Engineer: The target is a putative two-component sensor histidine kinase from Rhodocyclales.

Target sequence: MRILVIDDDVDGADALAALLTQSGHDVEVAYEGSQALGLSFAAEAAIVDLTMPAMDGFEVARRLRQAYGASLRLIAFSGHDDDVTKRRVKVDFDGYLRKPASLADIYKALQR

Starting nanobody, numbered sequentially along the chain: EVQLVESGGGLVQAGGSLRLSCVASGITIEDNRMAWYRQPPGNERDWVATIIEDLTSYADSVKGRFTVSRDNAKNTLYLQMNSLEPEDTATYYCWDFDNRIWGQGTLVTVSS

Here is the predicted structure of the unmutated complex.
């Protein structure tokens, strides 16, 4: 599937992209929200870091929803596990991954 | 049979208001993530608003003018549209993320 990885942690984003590419996915990486929104990549799923300094992941998710529509699967990726974050994720995202995530967890989140 | 049926569309002057309804049958929408989309003539469907529980999220173009809500007793989703502009002219659809079904749509025409 075509997957967009959005995370300001360059090493983490590149590692995730490498794992997904080895699994047979087409992966694009963006290290900030504005870069992600400027790509002409026909993503079927996006894994979005919530704690990016320049643009928060919730804003990125809303704008991706506007650009890609209902079919895009949006997955939040966060080191936070507080109840406020988890509730807010429910409205803008289709799934949630806590950092660090196993490959099995990532595959489960990408599926329906 | 599972259905979403929109109503309340029509012709309205710019600056006016309309309230759209989406009645669900065959499912209960109380706990579901529900959304409104719109399709302007000759364009793709654009996301408008999402609601789950007491949480809402809006596209930038409608924020402050549109309000999504629901009445669980009537199994009905609403979109209150205020300060309508000609650019709001579209067929409006409700969407259930959990069941992955579309309504049939209701046409809104905003004239100057």
């Amino acid at each position: 599937m075509r997957i967009l990885v959005i995370d300001d942690d360059v090493d983490g984003a590149d590692a995730l992209a490498a794992l997904l590419t080895q699994s047979g996915h087409d992966v694009e990486v963006a290290y900030e929200g504005s870069q992600a929104l400027g790509l002409s990549f026909a993503a079927e799923a996006a894994i979005v870091d919530l704690t990016m300094p320049a643009m928060d992941g919730f804003e990125v998710a809303r704008r991706l929803r506007q650009a890609y529509g209902a079919s895009l699967r949006l997955i939040a990726f966060s080191g936070h596990d507080d109840d406020v974050t988890k509730r807010r994720v429910k409205v803008d995202f289709d799934g949630y991954l806590r950092k660090p995530a196993s490959l099995a967890d990532i595959y489960k989140a990408l599926q329906r | 049979e599972v259905q979403l049926v929109e109503s309340g569309g029509g012709l309205v002057q710019a600056g006016g208001s309309l309230r759209l309804s989406c009645v669900a049958s065959g499912i209960t929408i109380e706990d579901n993530r529900m959304a409104w989309y719109r399709q302007p003539p000759g364009n793709e469907r654009d996301w408008v608003a999402t609601i789950i529980e007491d949480l809402t999220s809006y596209a930038d173009s409608v924020k402050g003018r549109f309000t999504v809500s629901r009445d669980n007793a009537k199994n009905t989703l609403y979109l209150q549209m205020n300060s309508l502009e000609p650019e709001d002219t579209a067929t409006y659809y409700c969407w259930d993320f959990d069941n992955r079904i579309w309504g049939q749509g209701t046409l809104v025409t905003v004239s100057s």

Analyst: All the structures and binding effects we discuss are computed predictions, not measurements.

Engineer: The first variant changes the binder's CDR2, with D to E at position 54 and Y to T at position 58. What happens?

Analyst: D54 forms a salt bridge with target R87, and Y58 grazes target R62. The variant ranks far worse than the starting sequence and has no reliable docked arrangement. Glutamate keeps the charge but may reach too far, although either mutation could be responsible.

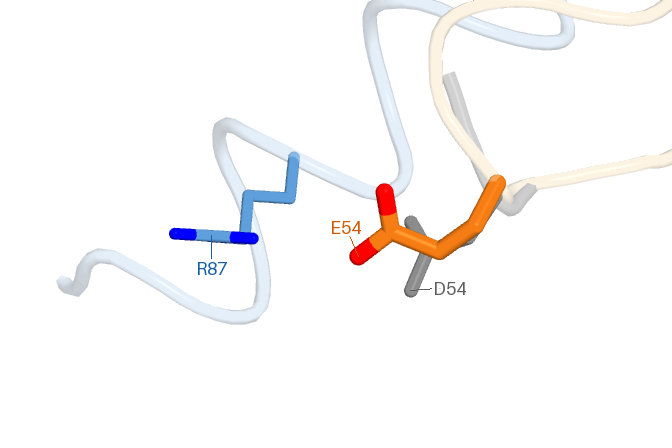
D to E at position 54 beside target R87, with the old side chain gray, the new one orange and the target blue. Throughout, dashed lines are the polar contacts of just the one model drawn; the text counts only contacts that most of the models share.

Engineer: What about S to T at position 57?

Analyst: S57 rests against target V91 and hydrogen-bonds to target D92. Predicted binding is greatly reduced, and the binder's placement becomes uncertain. Threonine keeps the hydroxyl, so its extra methyl group may crowd a tight site.

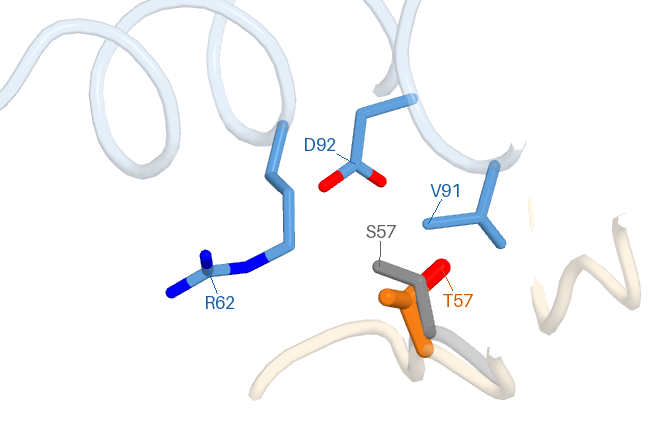
S to T at position 57, overlaid on the parent's pose, with target R62, V91 and D92.

Engineer: And Y to L at position 58, where the ring only brushes target R62?

Analyst: It ranks about the same, so the starting sequence remains the parent. L58 makes no lasting target contact, and binder L55 loses touch with target V91. The ring appears to contribute little.

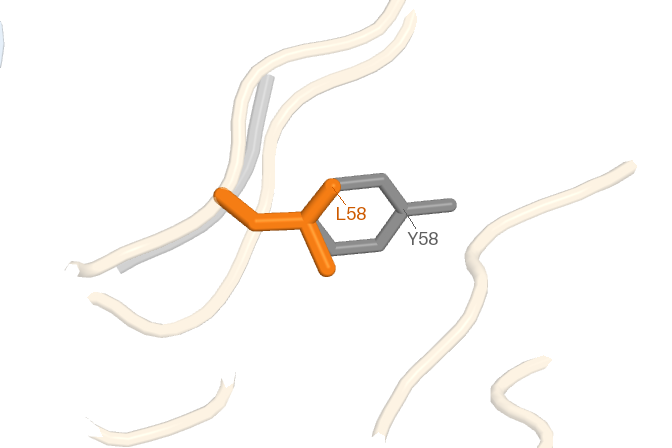
Y to L at position 58, with no target residue close enough to draw.

Engineer: Next is I to Y at position 52, also in CDR2.

Analyst: I52 lies against target K90 and V91. With tyrosine the modelled interaction gets stronger, and this becomes the parent sequence. Y52 contacts target R87 and K90, whose long side chains may offer a good surface for a ring. Elsewhere, binder Y58 gains a backbone hydrogen bond and D60 a salt bridge, both with target R62, while losses include binder E53's salt bridge to target K90. The benefit may therefore come from a wider adjustment.

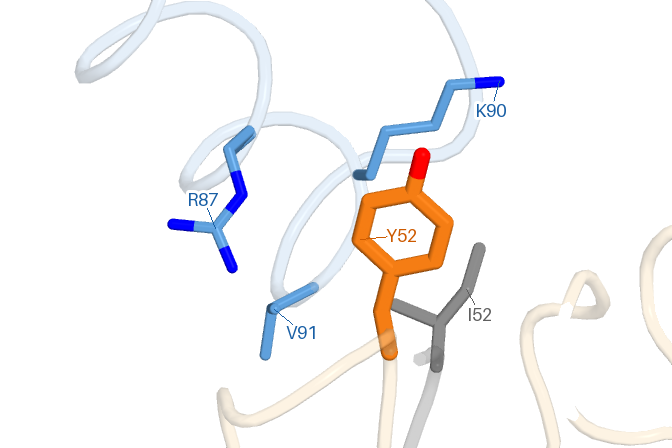
I to Y at position 52, with target R87, K90 and V91.

Engineer: What comes of combining R to K at position 33, E to D at position 53 and L to V at position 55?

Analyst: R33, in CDR1, hydrogen-bonds to the backbone of target K90 and F93. E53 forms a salt bridge with target R87, and L55 sits against target R87 and V91. The result is a large predicted loss, with no dependable model of the complex. Each replacement has similar chemistry but less reach, which may matter, though this variant cannot separate their effects.

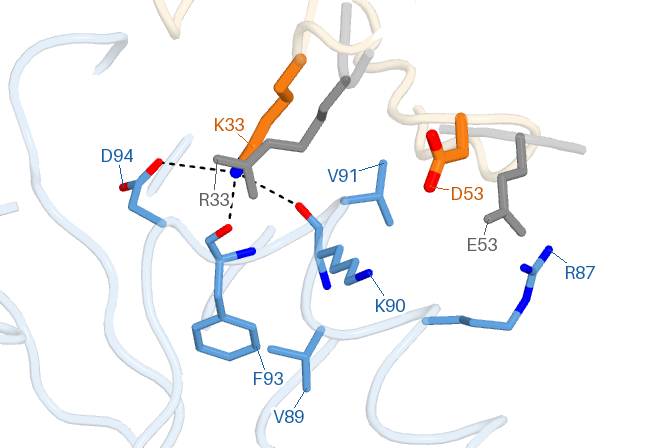
R to K at position 33 and E to D at position 53, with target residues including R87, K90, F93 and D94.

Engineer: How does Y to E at position 52 fare? The tyrosine lies along target R87 and K90.

Analyst: It ranks far worse, and the binder cannot be placed with confidence. An acid might seem suited to those basic neighbours, but binder E53 and D54 already supply negative charge. Another carboxylate may repel them while giving up nonpolar contact.

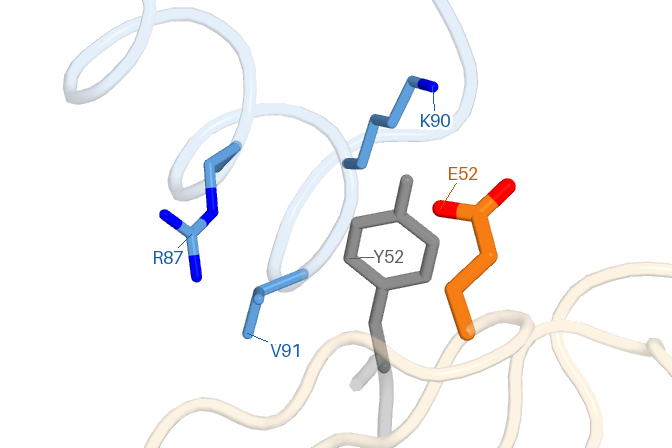
Y to E at position 52, with target R87, K90 and V91.

Engineer: And R to K at position 33 on its own?

Analyst: The arginine touches target K90 and bonds to the backbone there and at F93. With lysine, predicted binding is reduced. K33 keeps those bonds and also touches target V91. Binder Y52 trades target R87 for V91, and binder W47 loses target R62. Since the local bonds survive, the cost may lie in how lysine fits with this parent's surrounding side chains.

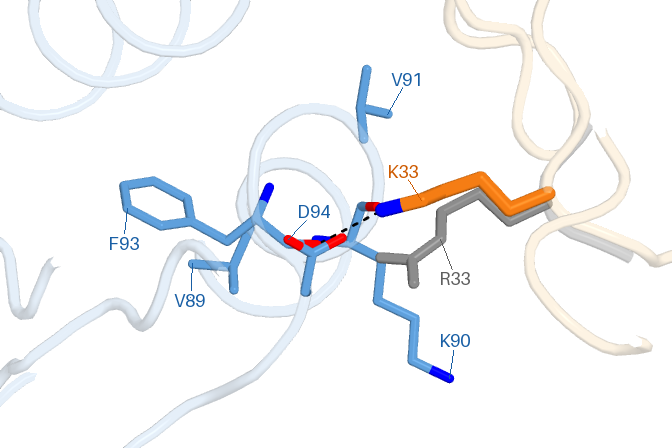
R to K at position 33, with target V89, K90, V91, F93 and D94.

Engineer: What about just L to V at position 55, where leucine meets target R87 and V91?

Analyst: The modelled interaction gets weaker. Valine touches the same residues, so the contacts alone do not explain it. Its shorter side chain may fill the space less well.

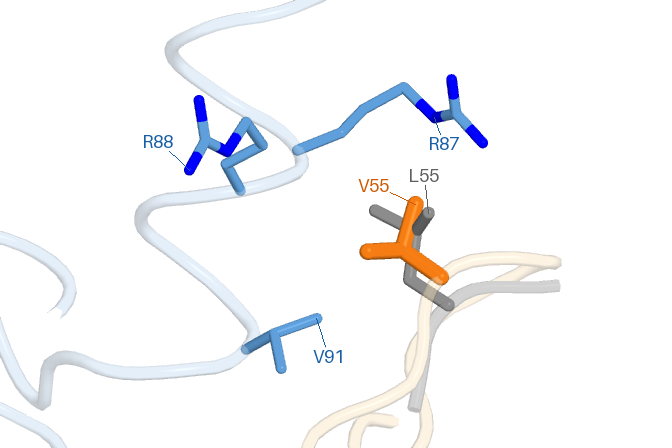
L to V at position 55, with target R87, R88 and V91.

Engineer: Then L to K at position 55, replacing that same leucine?

Analyst: That gives a large predicted loss and leaves the docking uncertain. Lysine would bring positive charge near target R87 and be a poorer partner for nonpolar V91. Together with the valine result, this suggests that both size and hydrophobicity matter here.

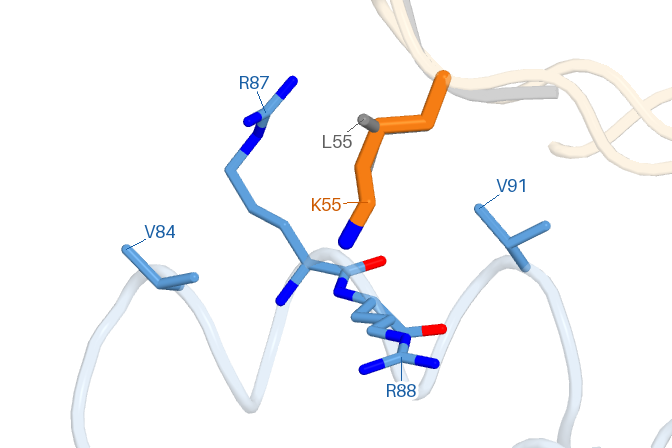
L to K at position 55, overlaid on the parent's pose, with target V84, R87, R88 and V91.

Engineer: The next variant has I to V at position 29, N to H at position 32 and F to S at position 97.

Analyst: I29 and N32 in CDR1 have no persistent target contact, and F97 in CDR3 only skims target D94. This ranks far better, and all three mutations join Y52 in the parent sequence. None of the new residues steadily touches the target. Binder R33 and Y52 gain contact with target V91 while giving up packing against K90 and R87, respectively, and binder W95 meets target A70. An indirect effect on loop shape or seating is plausible, but no single mutation can take the credit.

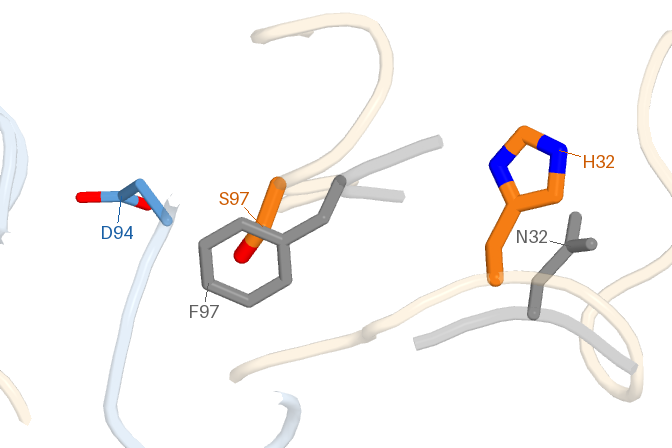
F to S at position 97 and N to H at position 32, with target D94.

Engineer: What about R to L at position 33, Y to Q at position 52 and T to W at position 56?

Analyst: R33 now forms a salt bridge with target D94 and bonds to the target backbone at F93. Y52 contacts target K90 and V91, and T56 grazes that valine. Predicted binding is sharply reduced, with no trustworthy arrangement of the complex. Leucine cannot make arginine's polar bonds, which is one possible cause, but losing the ring at 52 or adding bulk at 56 may also contribute.

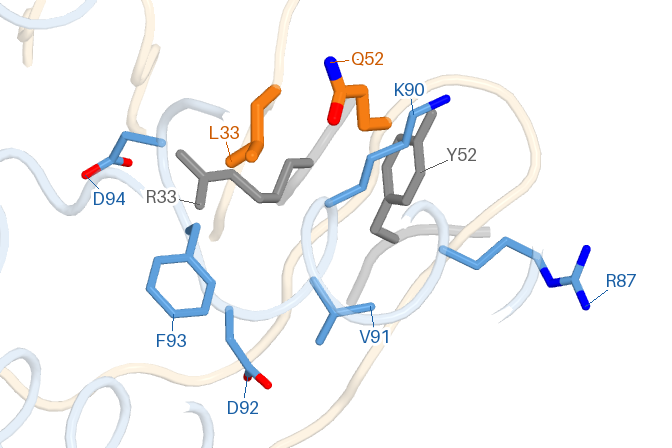
R to L at position 33 and Y to Q at position 52, with target residues including K90, V91, F93 and D94.

Engineer: And E to Q at position 53 with W to L at position 95?

Analyst: E53 pairs with the charge of target R87, and W95 rests on target A70. Predicted binding is essentially unchanged, so the parent stays. Q53 hydrogen-bonds to R87, while L95 has no steady contact. Binder D98 gains a salt bridge to target K90, and binder R100 comes near the like charge of target R73. These changes may offset one another.

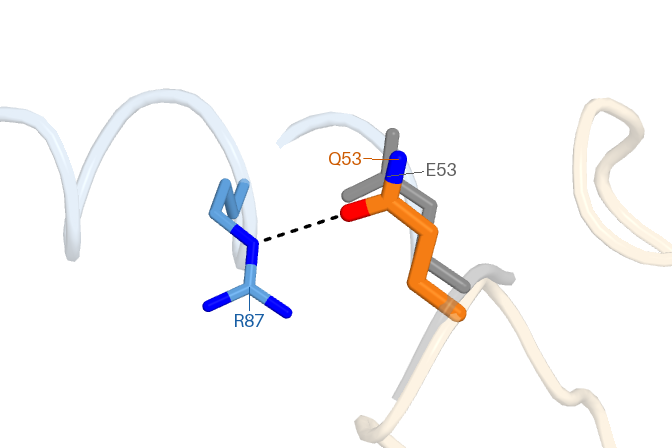
E to Q at position 53, with target R87.

Engineer: What does T to I at position 28 do?

Analyst: T28 has no regular contact with the target. The variant ranks about level with the parent and is not kept. Isoleucine also stays clear of the target, which probably explains the small effect.

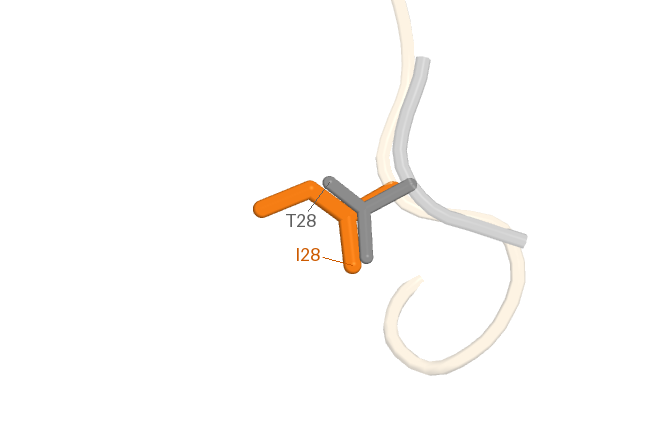
T to I at position 28, with no target residue close enough to draw.

Engineer: Now R to K at position 33 together with Y to A at position 52?

Analyst: R33 touches target V91, bonds to the F93 backbone and pairs with D94, while Y52 lies against target K90 and V91. The pair brings a predicted gain, and both enter the parent sequence. K33 keeps the salt bridge and bonds to the target backbone at both K90 and F93. Alanine still reaches K90 and V91, so those contacts need no ring. Lysine alone ranks worse in an earlier parent, so the smaller neighbour or the intervening loop mutations may accommodate it. Alanine could also be supplying the gain itself.

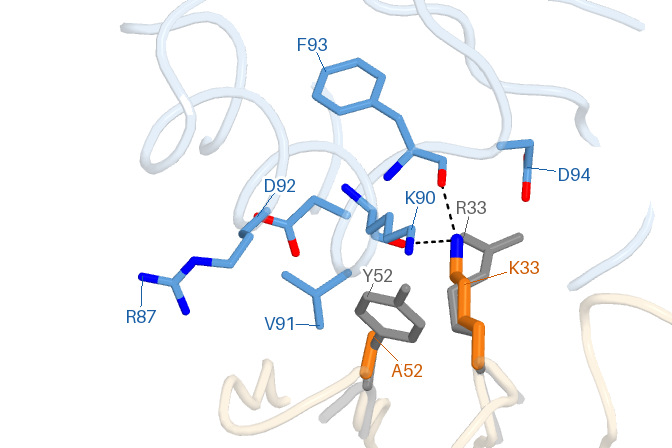
R to K at position 33 and Y to A at position 52, with target residues including K90, V91, F93 and D94.

Engineer: How about T to P at position 50 and A to I at position 52?

Analyst: Both old residues touch target V91, and A52 also meets target K90. The modelled interaction gets much weaker, and no convincing pose emerges. Proline removes a backbone hydrogen-bond donor and may distort the strand entering the loop. Isoleucine fits in the starting design, but might not suit this parent.

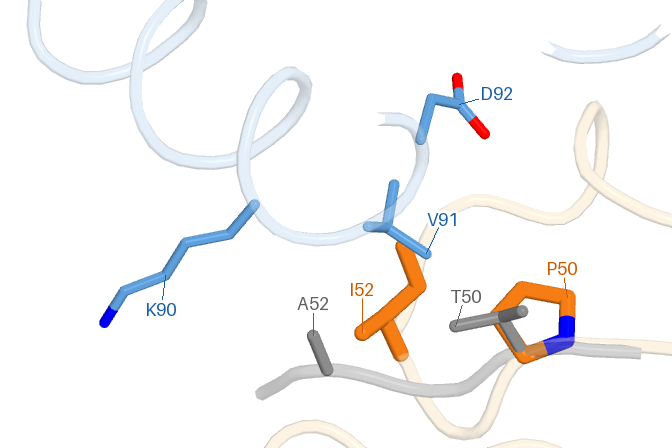
T to P at position 50 and A to I at position 52, overlaid on the parent's pose, with target K90, V91 and D92.

Engineer: What follows from T to E at position 56 with S to H at position 57?

Analyst: T56 makes a backbone hydrogen bond with target R88, and S57 bonds to target D92. This ranks far worse, with the binder's position unresolved. As with threonine at 57, a larger side chain may not fit where serine does, although the new acid at 56 could share the blame.

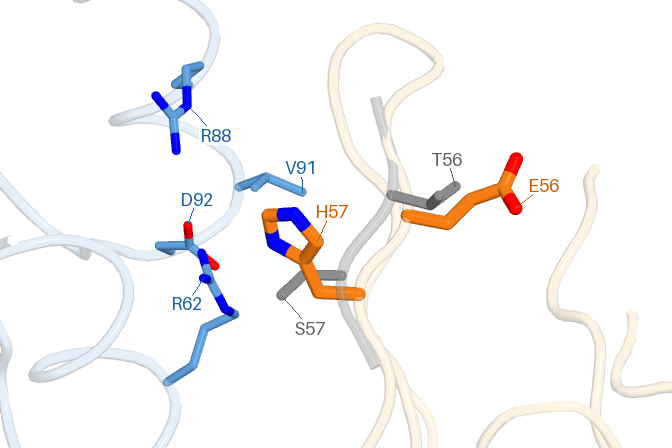
T to E at position 56 and S to H at position 57, with target R62, R88, V91 and D92.

Engineer: And E to W at position 53 plus A to Q at position 59?

Analyst: In this parent E53 forms a salt bridge with target K90, and A59 touches target Q66. There is a large predicted loss. W53 lies against target R87 and K90, and Q59 hydrogen-bonds to Q66, while binder A52 and D60 lose their packing against K90 and Q66, respectively. The missing salt bridge and added bulk may outweigh the new contacts, but they do not clearly explain so large a drop.

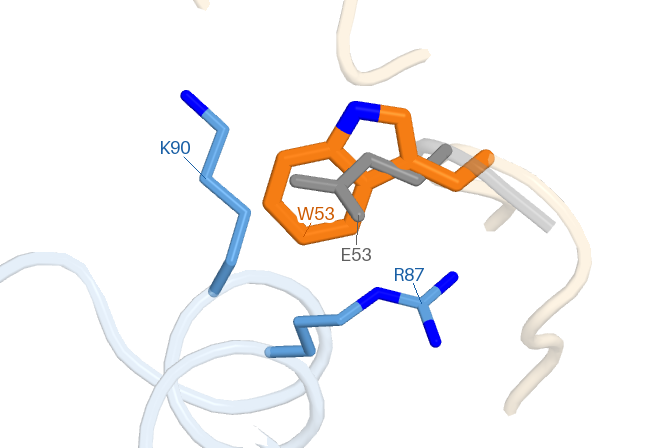
E to W at position 53, with target R87 and K90.

Engineer: What about Y to F at position 58, where tyrosine now brushes target Q66?

Analyst: Predicted binding is about unchanged, and the mutation is not kept. Phenylalanine makes the same glancing contact, and binder K33 is no longer close to target R65. The hydroxyl seems dispensable.

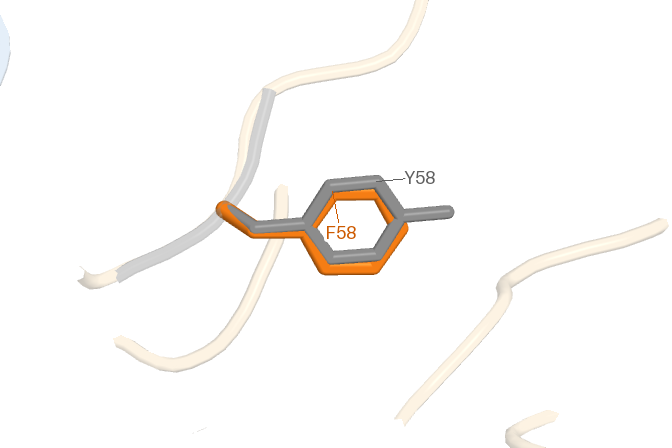
Y to F at position 58, with no target residue close enough to draw.

Engineer: Which design is best overall?

Analyst: The current parent, which ranks far better than the start and has a confidently predicted interface. It carries I to V at position 29, N to H at position 32, R to K at position 33, I to A at position 52 and F to S at position 97.

Final sequence: EVQLVESGGGLVQAGGSLRLSCVASGITVEDHKMAWYRQPPGNERDWVATIAEDLTSYADSVKGRFTVSRDNAKNTLYLQMNSLEPEDTATYYCWDSDNRIWGQGTLVTVSS

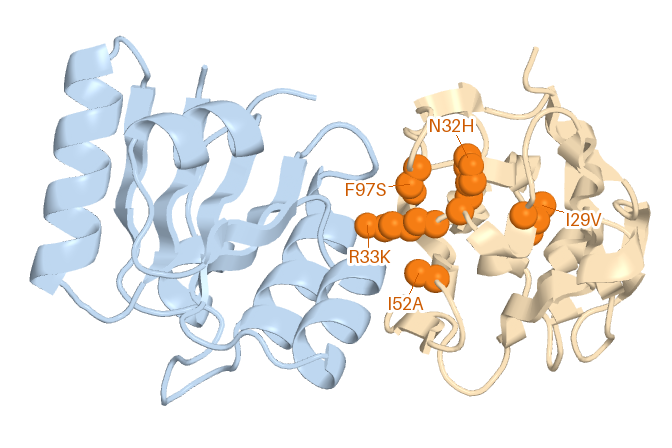
The final complex, with the target pale blue, the binder pale orange and side chains that differ from the start as orange spheres.

Engineer: So what does this target want from a binder?

Analyst: The predictions favor a close CDR2 fit around target V91, ringed by polar bonds. Binder T50, A52 and L55 cover that valine, with leucine preferred over valine or lysine at 55. Binder E53 and D54 pair with target K90 and R87, and the small hydroxyl side chain of S57 reaches target D92. A long, positive residue at binder position 33 engages target D94 and the nearby backbone. Lysine there does best alongside A52, in a design carrying V29, H32 and S97, which help as a group.

In the binder's framework, W47 lies against target R62, R65 and Q66, and Y37 and W102 meet target A70, though no variant tests them. Binder position 28 tolerates isoleucine, and 58 tolerates leucine or phenylalanine. The predictions argue against glutamate at 52 and enlarging S57. Less certainly, because they appear only in combinations, they also disfavor leucine at 33, proline at 50, glutamate at 54 and tryptophan at 53 or 56.